# A minibinder for a Stenotrophomonas immunity protein

The target is an Immunity protein 40 domain-containing protein from Stenotrophomonas.

Target sequence: MNVVQYVWSEQIDSMLREGEFLEMLGVRNWALDRVGALDAVERLSCERIAVAGGDVYKRENGRLETTYDNWYCNRNDGEQMSEYIERSVDIARNYISKYPGSDSIVFFSLVPVAQ

Starting binder: MIYEQFSFASFAILFPEAAREGNEEAVEETLKRFLARLYRHGGLSPSEYKYLLDEYTDEIEKAYEEETDPASRMAALSALMESVLRFFRAKKRQ

Predicted structure:
Amino acid sequence: MNVVQYVWSEQIDSMLREGEFLEMLGVRNWALDRVGALDAVERLSCERIAVAGGDVYKRENGRLETTYDNWYCNRNDGEQMSEYIERSVDIARNYISKYPGSDSIVFFSLVPVAQ
Amino acid sequence: MIYEQFSFASFAILFPEAAREGNEEAVEETLKRFLARLYRHGGLSPSEYKYLLDEYTDEIEKAYEEETDPASRMAALSALMESVLRFFRAKKRQ
């Protein structure tokens, strides 16, 4: 019996774990820089995994701290999962791309939702 | 999975889900768990924790008492959720 503790799943974690783990903030997730976060969004999209939202962090004095900025994109009533995936990925891509700040300071965590 | 990853985004995802698929108790539990975790990890003072817990549970109860139409109740609860998120954004900028 293999007892492995994933945050999301083996598949999803493999897309996110190159980021910085947020355990010190009490969050079991990874924060990725802007380029890494955009790449992860596209990888999630390719695997048909929606991006229901995310949180923004900034590096201050060598540590990531919450900005309290976030976005979310819940599935609408009657929305097909394929439509939700596309819409949520588009919102995530736009939010991450447009968020102000240096690529070396701003970091993003993602909240995936698999079928 | 998502329920183990309390962050501001996860709260914004879980709260409307509890409102849509659950009941008043489920909605209150989602709020209580979120605030308790913020308090545990130093994101709230004891007075802030008590204020937010008391104020927002009262607003949830009010939404269930006054908004008998599910769509109206959902709108009220969504506005409440946004008020919670806005409180923390304002706190950060001080």

All structures and binding effects described here are computed predictions, not measurements.

## Helix 4 and the start of helix 1

The first variant puts aspartate in place of the binder's Glu82 and glutamine in place of Phe88. These helix 4 residues respectively hydrogen-bond to the target's Tyr72 and rest against its Tyr68. Relative to the starting design, the initial running best, the predicted effect is to reduce binding. No reliable pose emerges, though a shorter acid and a lost aromatic ring could each loosen the hold on these tyrosines.

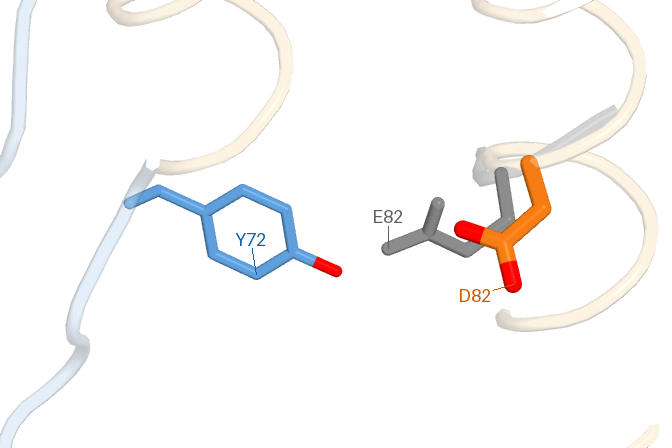
Aspartate in place of Glu82 near the target's Tyr72, with the old side chain gray, the new one orange and target residues blue. These views use one predicted model apiece and draw its polar contacts as dashes; a bond that most other predictions lack is treated as absent in the text.

Next, binder helix 1 takes leucine in place of Ala9 and valine in place of Ile13. Ala9 lies against the target's Gly54 and bonds through its backbone to Asp55, while Ile13 touches the target's Ala52 and Val111. For this binder, the pair is predicted to hinder binding severely. The pose is uncertain, but leucine may be too bulky for so close an approach.

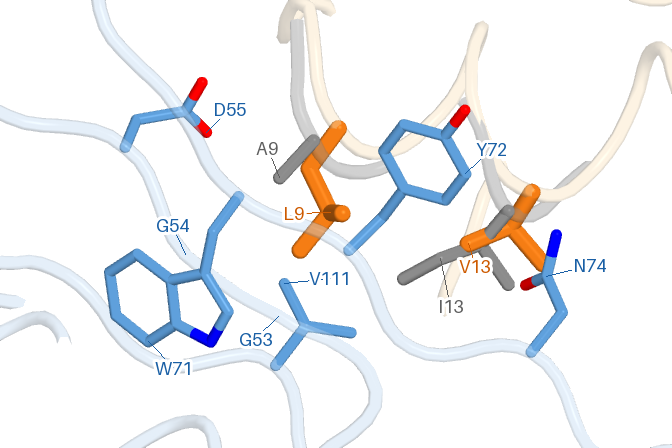
Leucine and valine in place of Ala9 and Ile13, with the target's Gly53 to Asp55, Asn74 and Val111.

Asparagine in place of the binder's Met1, which touches target Trp8, comes with methionine in place of Phe88, beside target Tyr68. Introducing both is expected to leave binding intact. Asn1 makes a backbone hydrogen bond with the target's Val7, and Met88 still meets Tyr68, suggesting that a flexible nonpolar chain can stand in for the ring. Neither change is kept.

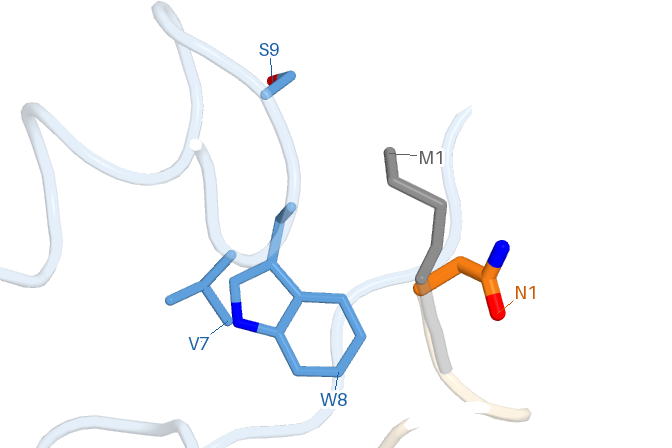
Asparagine in place of Met1, with the target's Val7, Trp8 and Ser9.

The binder now takes tyrosine in place of Phe8 and asparagine in place of Ala9. Both old residues bond through the backbone to the target's Asp55, with Phe8 also touching its Tyr68 and Asn70. The changes render the binder far less potent in the prediction. There is no dependable pose to inspect, but added polar bulk may crowd the approach to Asp55.

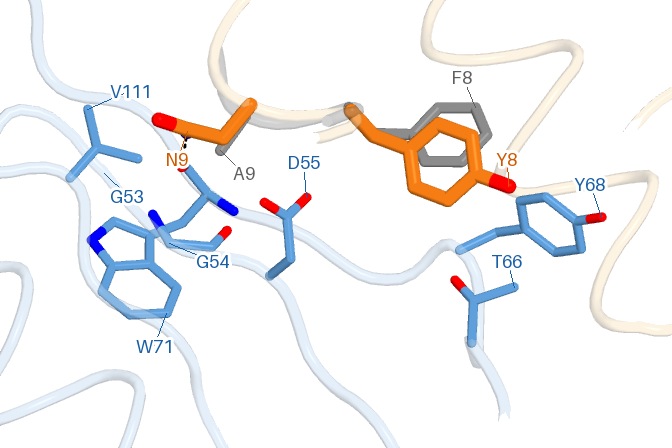
Tyrosine and asparagine in place of Phe8 and Ala9, with the target's Gly54, Asp55 and Tyr68.

## The N-terminal loop and helix 1

Threonine in place of the binder's Gln5, a loop residue touching target Trp8 and Arg28, accompanies valine in place of Ile13. Against the running best, this variant wins on predicted affinity, and both changes carry forward. Thr5 contacts the target's Trp8 and Asn29, Val13 retains Ala52, and binder Lys92 gains a hydrogen bond to the backbone of target Thr67. Since valine is acceptable here, Leu9 is the likelier cause of the earlier loss.

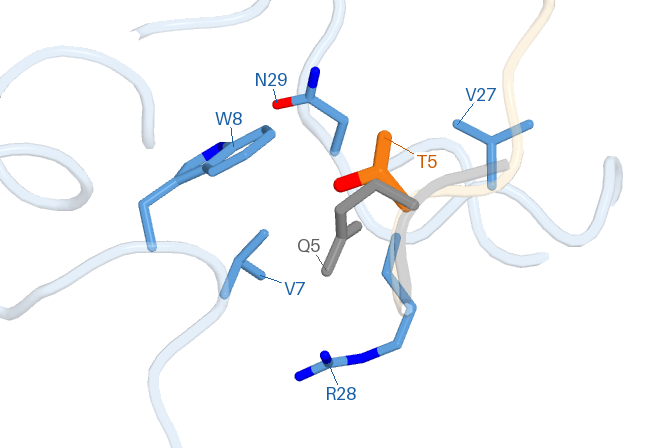
Threonine in place of Gln5, with the target's Trp8, Arg28 and Asn29.

Glycine in place of the binder's Ala12 is paired with aspartate in place of Glu82. Both old side chains meet the target's Tyr72. With these changes, modelled affinity falls. Asp82 still hydrogen-bonds to Tyr72, and Gly12 keeps a backbone bond to target Asn74 but loses the tyrosine contact. The missing methyl group, or glycine's poor fit in helices, may contribute.

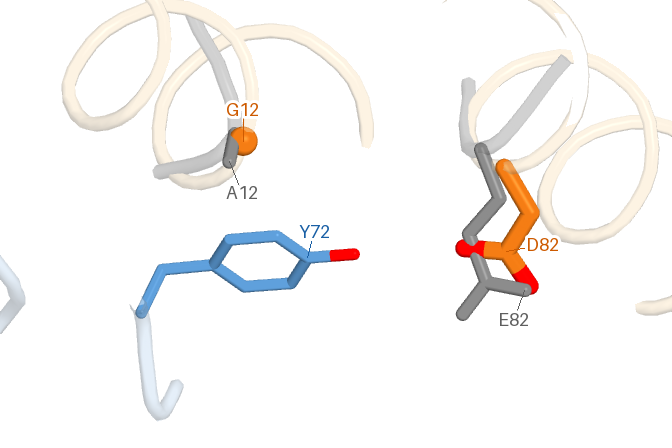
Glycine and aspartate in place of Ala12 and Glu82, with the target's Tyr72.

The next binder has alanine in place of Met1, valine in place of Ala9 and methionine in place of Arg20, which only grazes the target's Arg75 and Asp77. Met1 and Ala9 sit at target Trp8 and Gly54. The predicted effect is to reduce binding sharply. Met20 finds no steady partner, while Val9 touches the target's Gly53, Gly54, Asp55, Asn70 and Val111. That extra contact may signal crowding, since binder Val13 loses target Ala52.

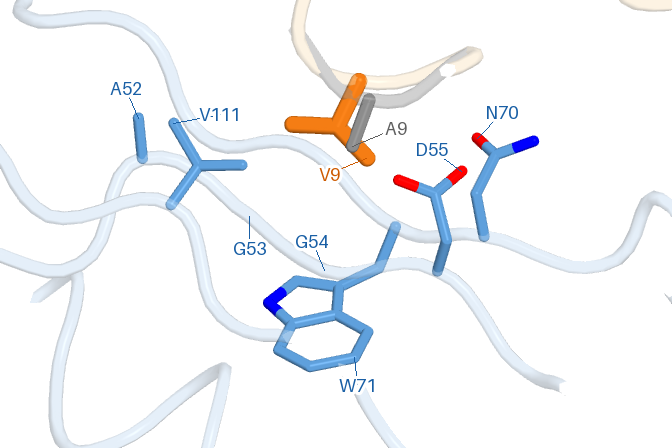
Valine in place of Ala9, with the target's Gly53 to Asp55, Asn70 and Val111.

Glutamate in place of the binder's Ser10 alters a residue that skims target Asp55 and Val111. This change is predicted to be binding-neutral and is set aside. Glu10 reaches the target's Trp8 and Val111, but binder Thr5 and Val13 lose contacts, perhaps cancelling any gain.

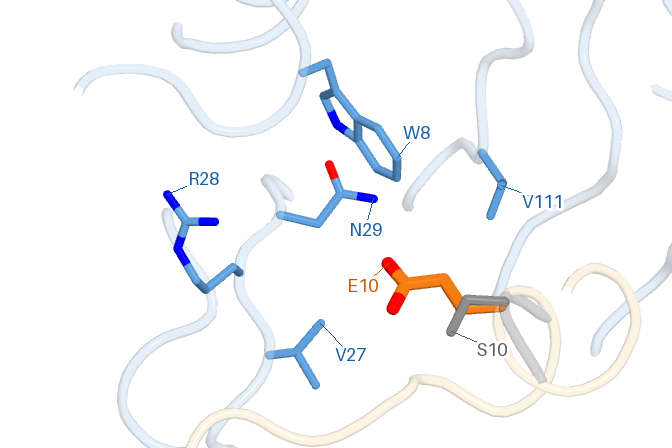
Glutamate in place of Ser10, with the target's Trp8 and Val111.

## Helix 4 and the target's tyrosines

Isoleucine goes in place of the binder's Leu85, which lies just within reach of target Asn70 and Tyr72. Introducing it is expected to leave binding unchanged. Ile85 settles against Tyr72 while binder Glu82 loses its hydrogen bond there, apparently an even trade. Leucine stays.

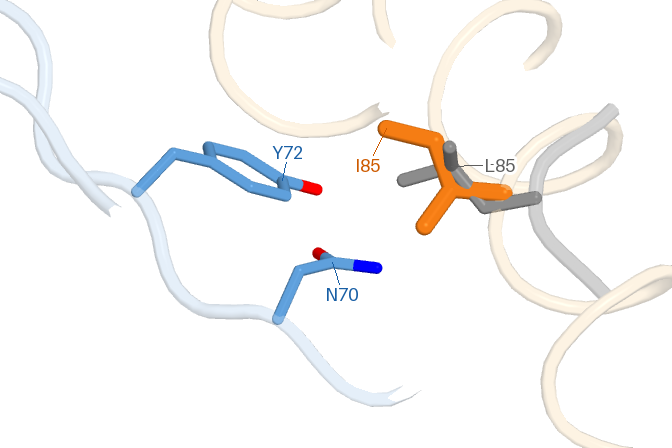
Isoleucine in place of Leu85, with the target's Asn70 and Tyr72.

Arginine in place of Ala12 and leucine in place of Glu82 again alter two binder contacts with target Tyr72. They render the binder much less potent by prediction, and its pose is unresolved. Arginine may not fit alanine's space, and leucine's side chain cannot hydrogen-bond.

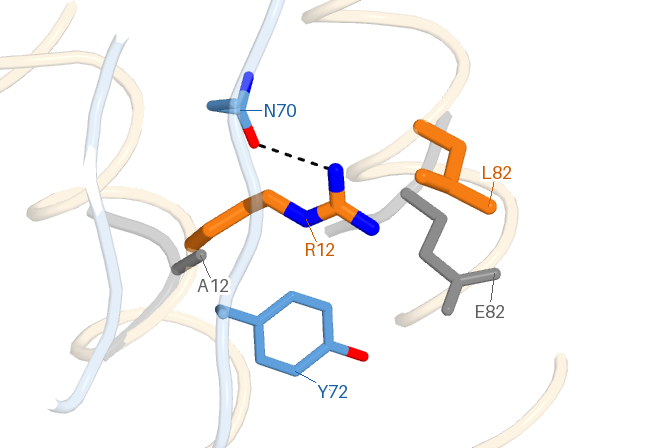
Arginine and leucine in place of Ala12 and Glu82, with the target's Asn70 and Tyr72.

This variant combines glutamine in place of Arg20, leucine in place of Phe88 and glutamine in place of Lys92. Binder Arg20 is loosely near target Asp77, Phe88 and Lys92 share target Tyr68, and Lys92 bonds to the Thr67 backbone. Against the running best, it loses heavily on computed affinity. Both Tyr68 contacts survive, but the Thr67 bond goes and Gln20 has no steady contact. Which change matters most is unclear.

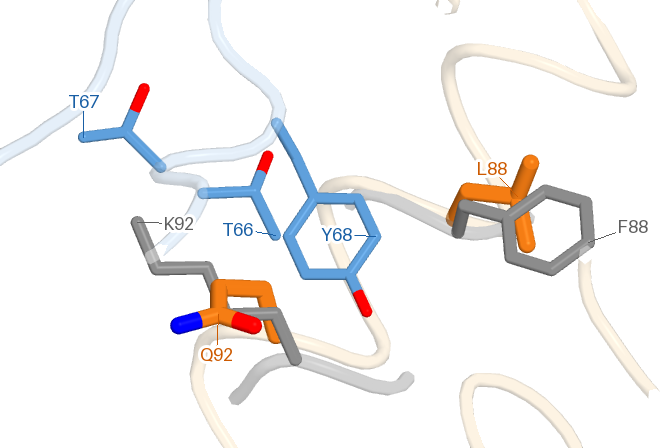
Leucine and glutamine in place of Phe88 and Lys92, with the target's Thr66 to Tyr68.

Glutamine in place of Lys92 returns, with glutamine in place of the binder's Phe6, a loop residue brushing target Gly26 and Val27. With these, predicted affinity stays where it was, and neither is retained. Gln6 remains peripheral and the Thr67 bond is again absent. That bond seems dispensable, pointing to position 20 or 88 for the previous loss.

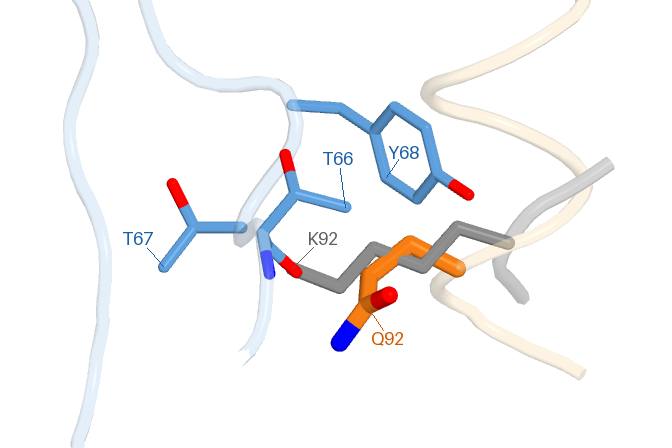
Glutamine in place of Lys92, with the target's Thr66 to Tyr68.

## The Asp55 patch and its flanks

The binder takes lysine in place of Ser7, serine in place of Ala9 and aspartate in place of Pro16. Ser7 and the Ala9 backbone hydrogen-bond to target Asp55, and Pro16 grazes target Asn74. The modelled effect is to reduce binding greatly, leaving no trustworthy pose. Lysine's charge suits aspartate, but its length may spoil the short-range bond that serine makes.

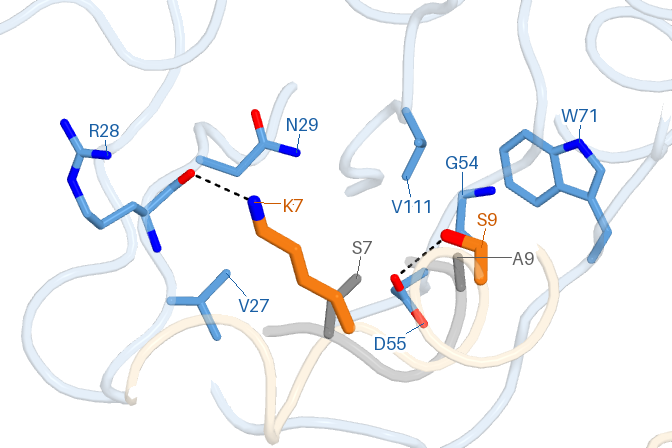
Lysine and serine in place of Ser7 and Ala9, with the target's Gly54 and Asp55.

Next come tyrosine in place of Phe6, alanine in place of Val13 and methionine in place of Phe88, binder positions near target Gly26, Ala52 and Tyr68 respectively. The set is predicted to hinder binding. Tyr6 stays marginal and Met88 holds Tyr68, but Ala13 scarcely reaches Ala52, so an underfilled position 13 is a plausible cause.

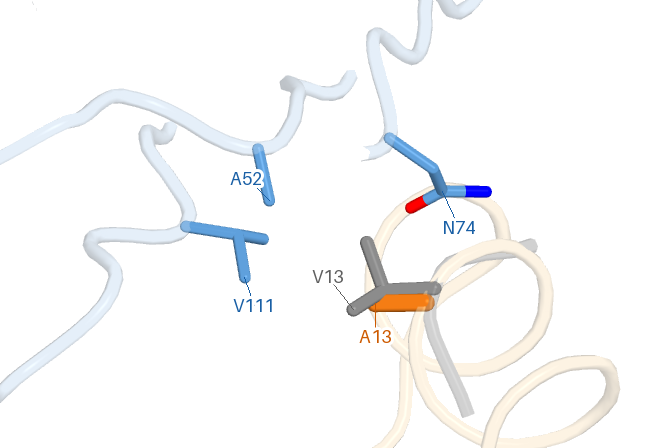
Alanine in place of Val13, with the target's Ala52, Asn74 and Val111.

Valine in place of the binder's Ile2, which touches target Trp8 and Val111, joins isoleucine in place of Lys92, beside target Thr67 and Tyr68. Introducing them is expected to lower binding. Val2 has no steady contact, Ile92 keeps only Tyr68, and binder Thr5 leaves Trp8 and Asn29. New contacts, from binder Tyr3 to target Trp8 and binder Arg93 to target Asp69, apparently do not compensate.

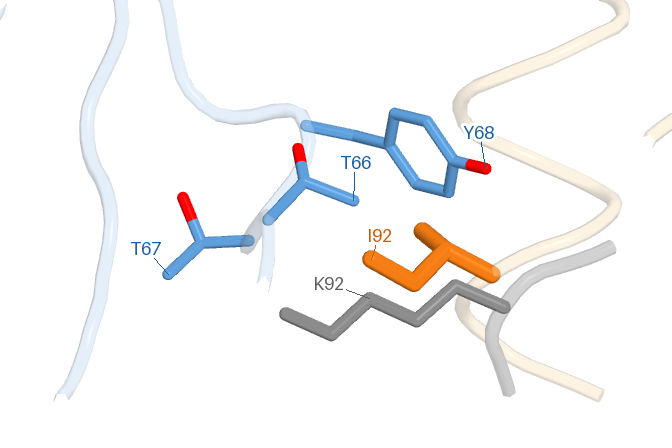
Isoleucine in place of Lys92, with the target's Thr66 to Tyr68.

## Around the target's Asn74, Asn70 and Gly26

Histidine in place of the binder's Glu4, which forms a salt bridge with target Arg28, comes with glutamine in place of Pro16, near target Asn74. These render the binder more potent in the prediction, and both carry forward. His4 only brushes Arg28, but Gln16 lies against the target's Tyr72 and Asn74, and binder Arg20 engages target Asp77 and the Arg75 backbone. Removing proline may let helix 1 seat better, though neither change is tested alone.

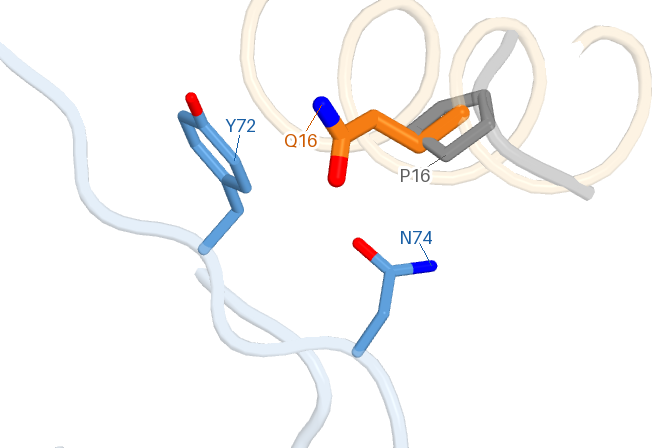
Glutamine in place of Pro16, with the target's Tyr72 and Asn74.

Phenylalanine goes in place of the binder's Leu85, with its faint contacts to target Asn70 and Tyr72. This variant wins on predicted affinity and becomes the running best. Phe85 rests on Asn70, while binder Arg89 gains a salt bridge to target Asp69 and a bond to the Tyr68 backbone. The broad ring probably fills space that leucine and isoleucine leave open.

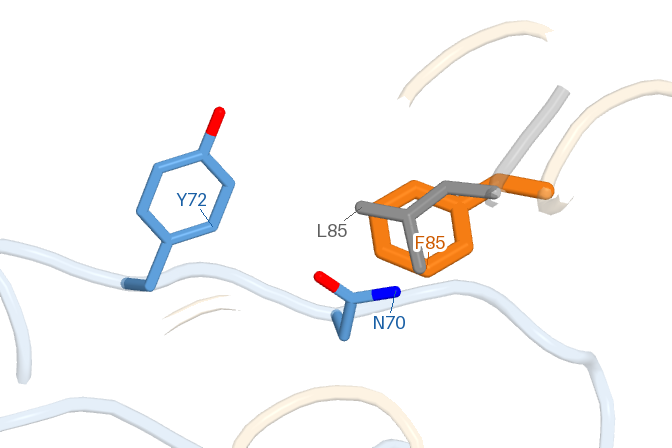
Phenylalanine in place of Leu85, with the target's Asn70 and Tyr72.

The binder then takes glutamate in place of Ser10, methionine in place of His41 on helix 2, and methionine in place of Phe88. The old residues lie near target Val111, Gly26 and Tyr68 respectively. With these, computed affinity rises, and all are kept. Both methionines preserve their predecessors' contacts, and Glu10 remains peripheral. Glu10 and Met88 brought no earlier gain, which hints at Met41, but the contacts do not settle it.

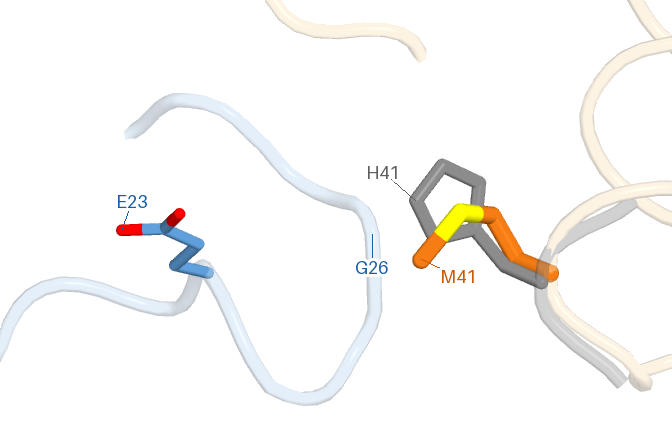
Methionine in place of His41, with the target's Glu23 and Gly26.

## What this target wants

That last variant is the best overall, predicted to bind far better than the starting design and with a confidently modelled interface.

Final binder: MIYHTFSFAEFAVLFQEAAREGNEEAVEETLKRFLARLYRMGGLSPSEYKYLLDEYTDEIEKAYEEETDPASRMAALSALMESVFRFMRAKKRQ

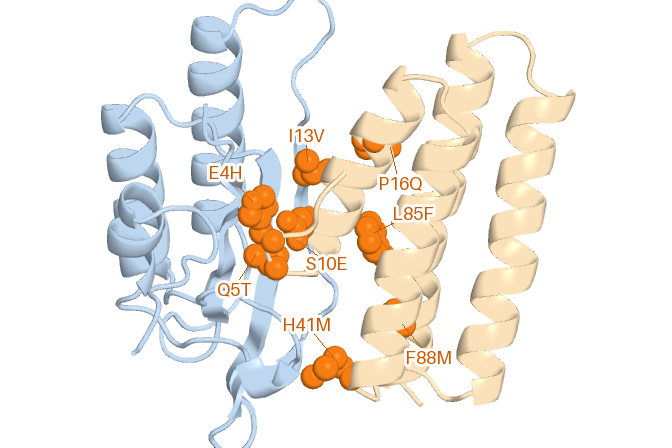
The final complex, with the target pale blue, the binder pale orange and side chains that differ from the start as orange spheres.

The predictions favor a close approach by helix 1, with binder Ser7 and the backbones of Phe8 and Ala9 bonding to target Asp55. They favor alanine at 9 and 12: every replacement accompanies a predicted loss, though always alongside other changes. Position 13 suits a branched nonpolar residue against target Ala52, and position 16 suits glutamine near target Asn74. Arg20 appears worth keeping for target Asp77.

On helix 4, they favor Glu82 at target Tyr72, an aromatic ring at 85 over Asn70, methionine or phenylalanine at 88 against Tyr68, and Arg89 beside Asp69. Phe85 is the only gain traced to a single change. At the edges, the favored binder has His4 and Thr5 near target Trp8 and Arg28, and Met41 against target Gly26.

The predictions argue against enlarging Ala9 or Ala12, trimming position 13 to alanine, and shortening Glu82 or making it nonpolar. They also give no reason to pursue extra contacts that displace existing ones.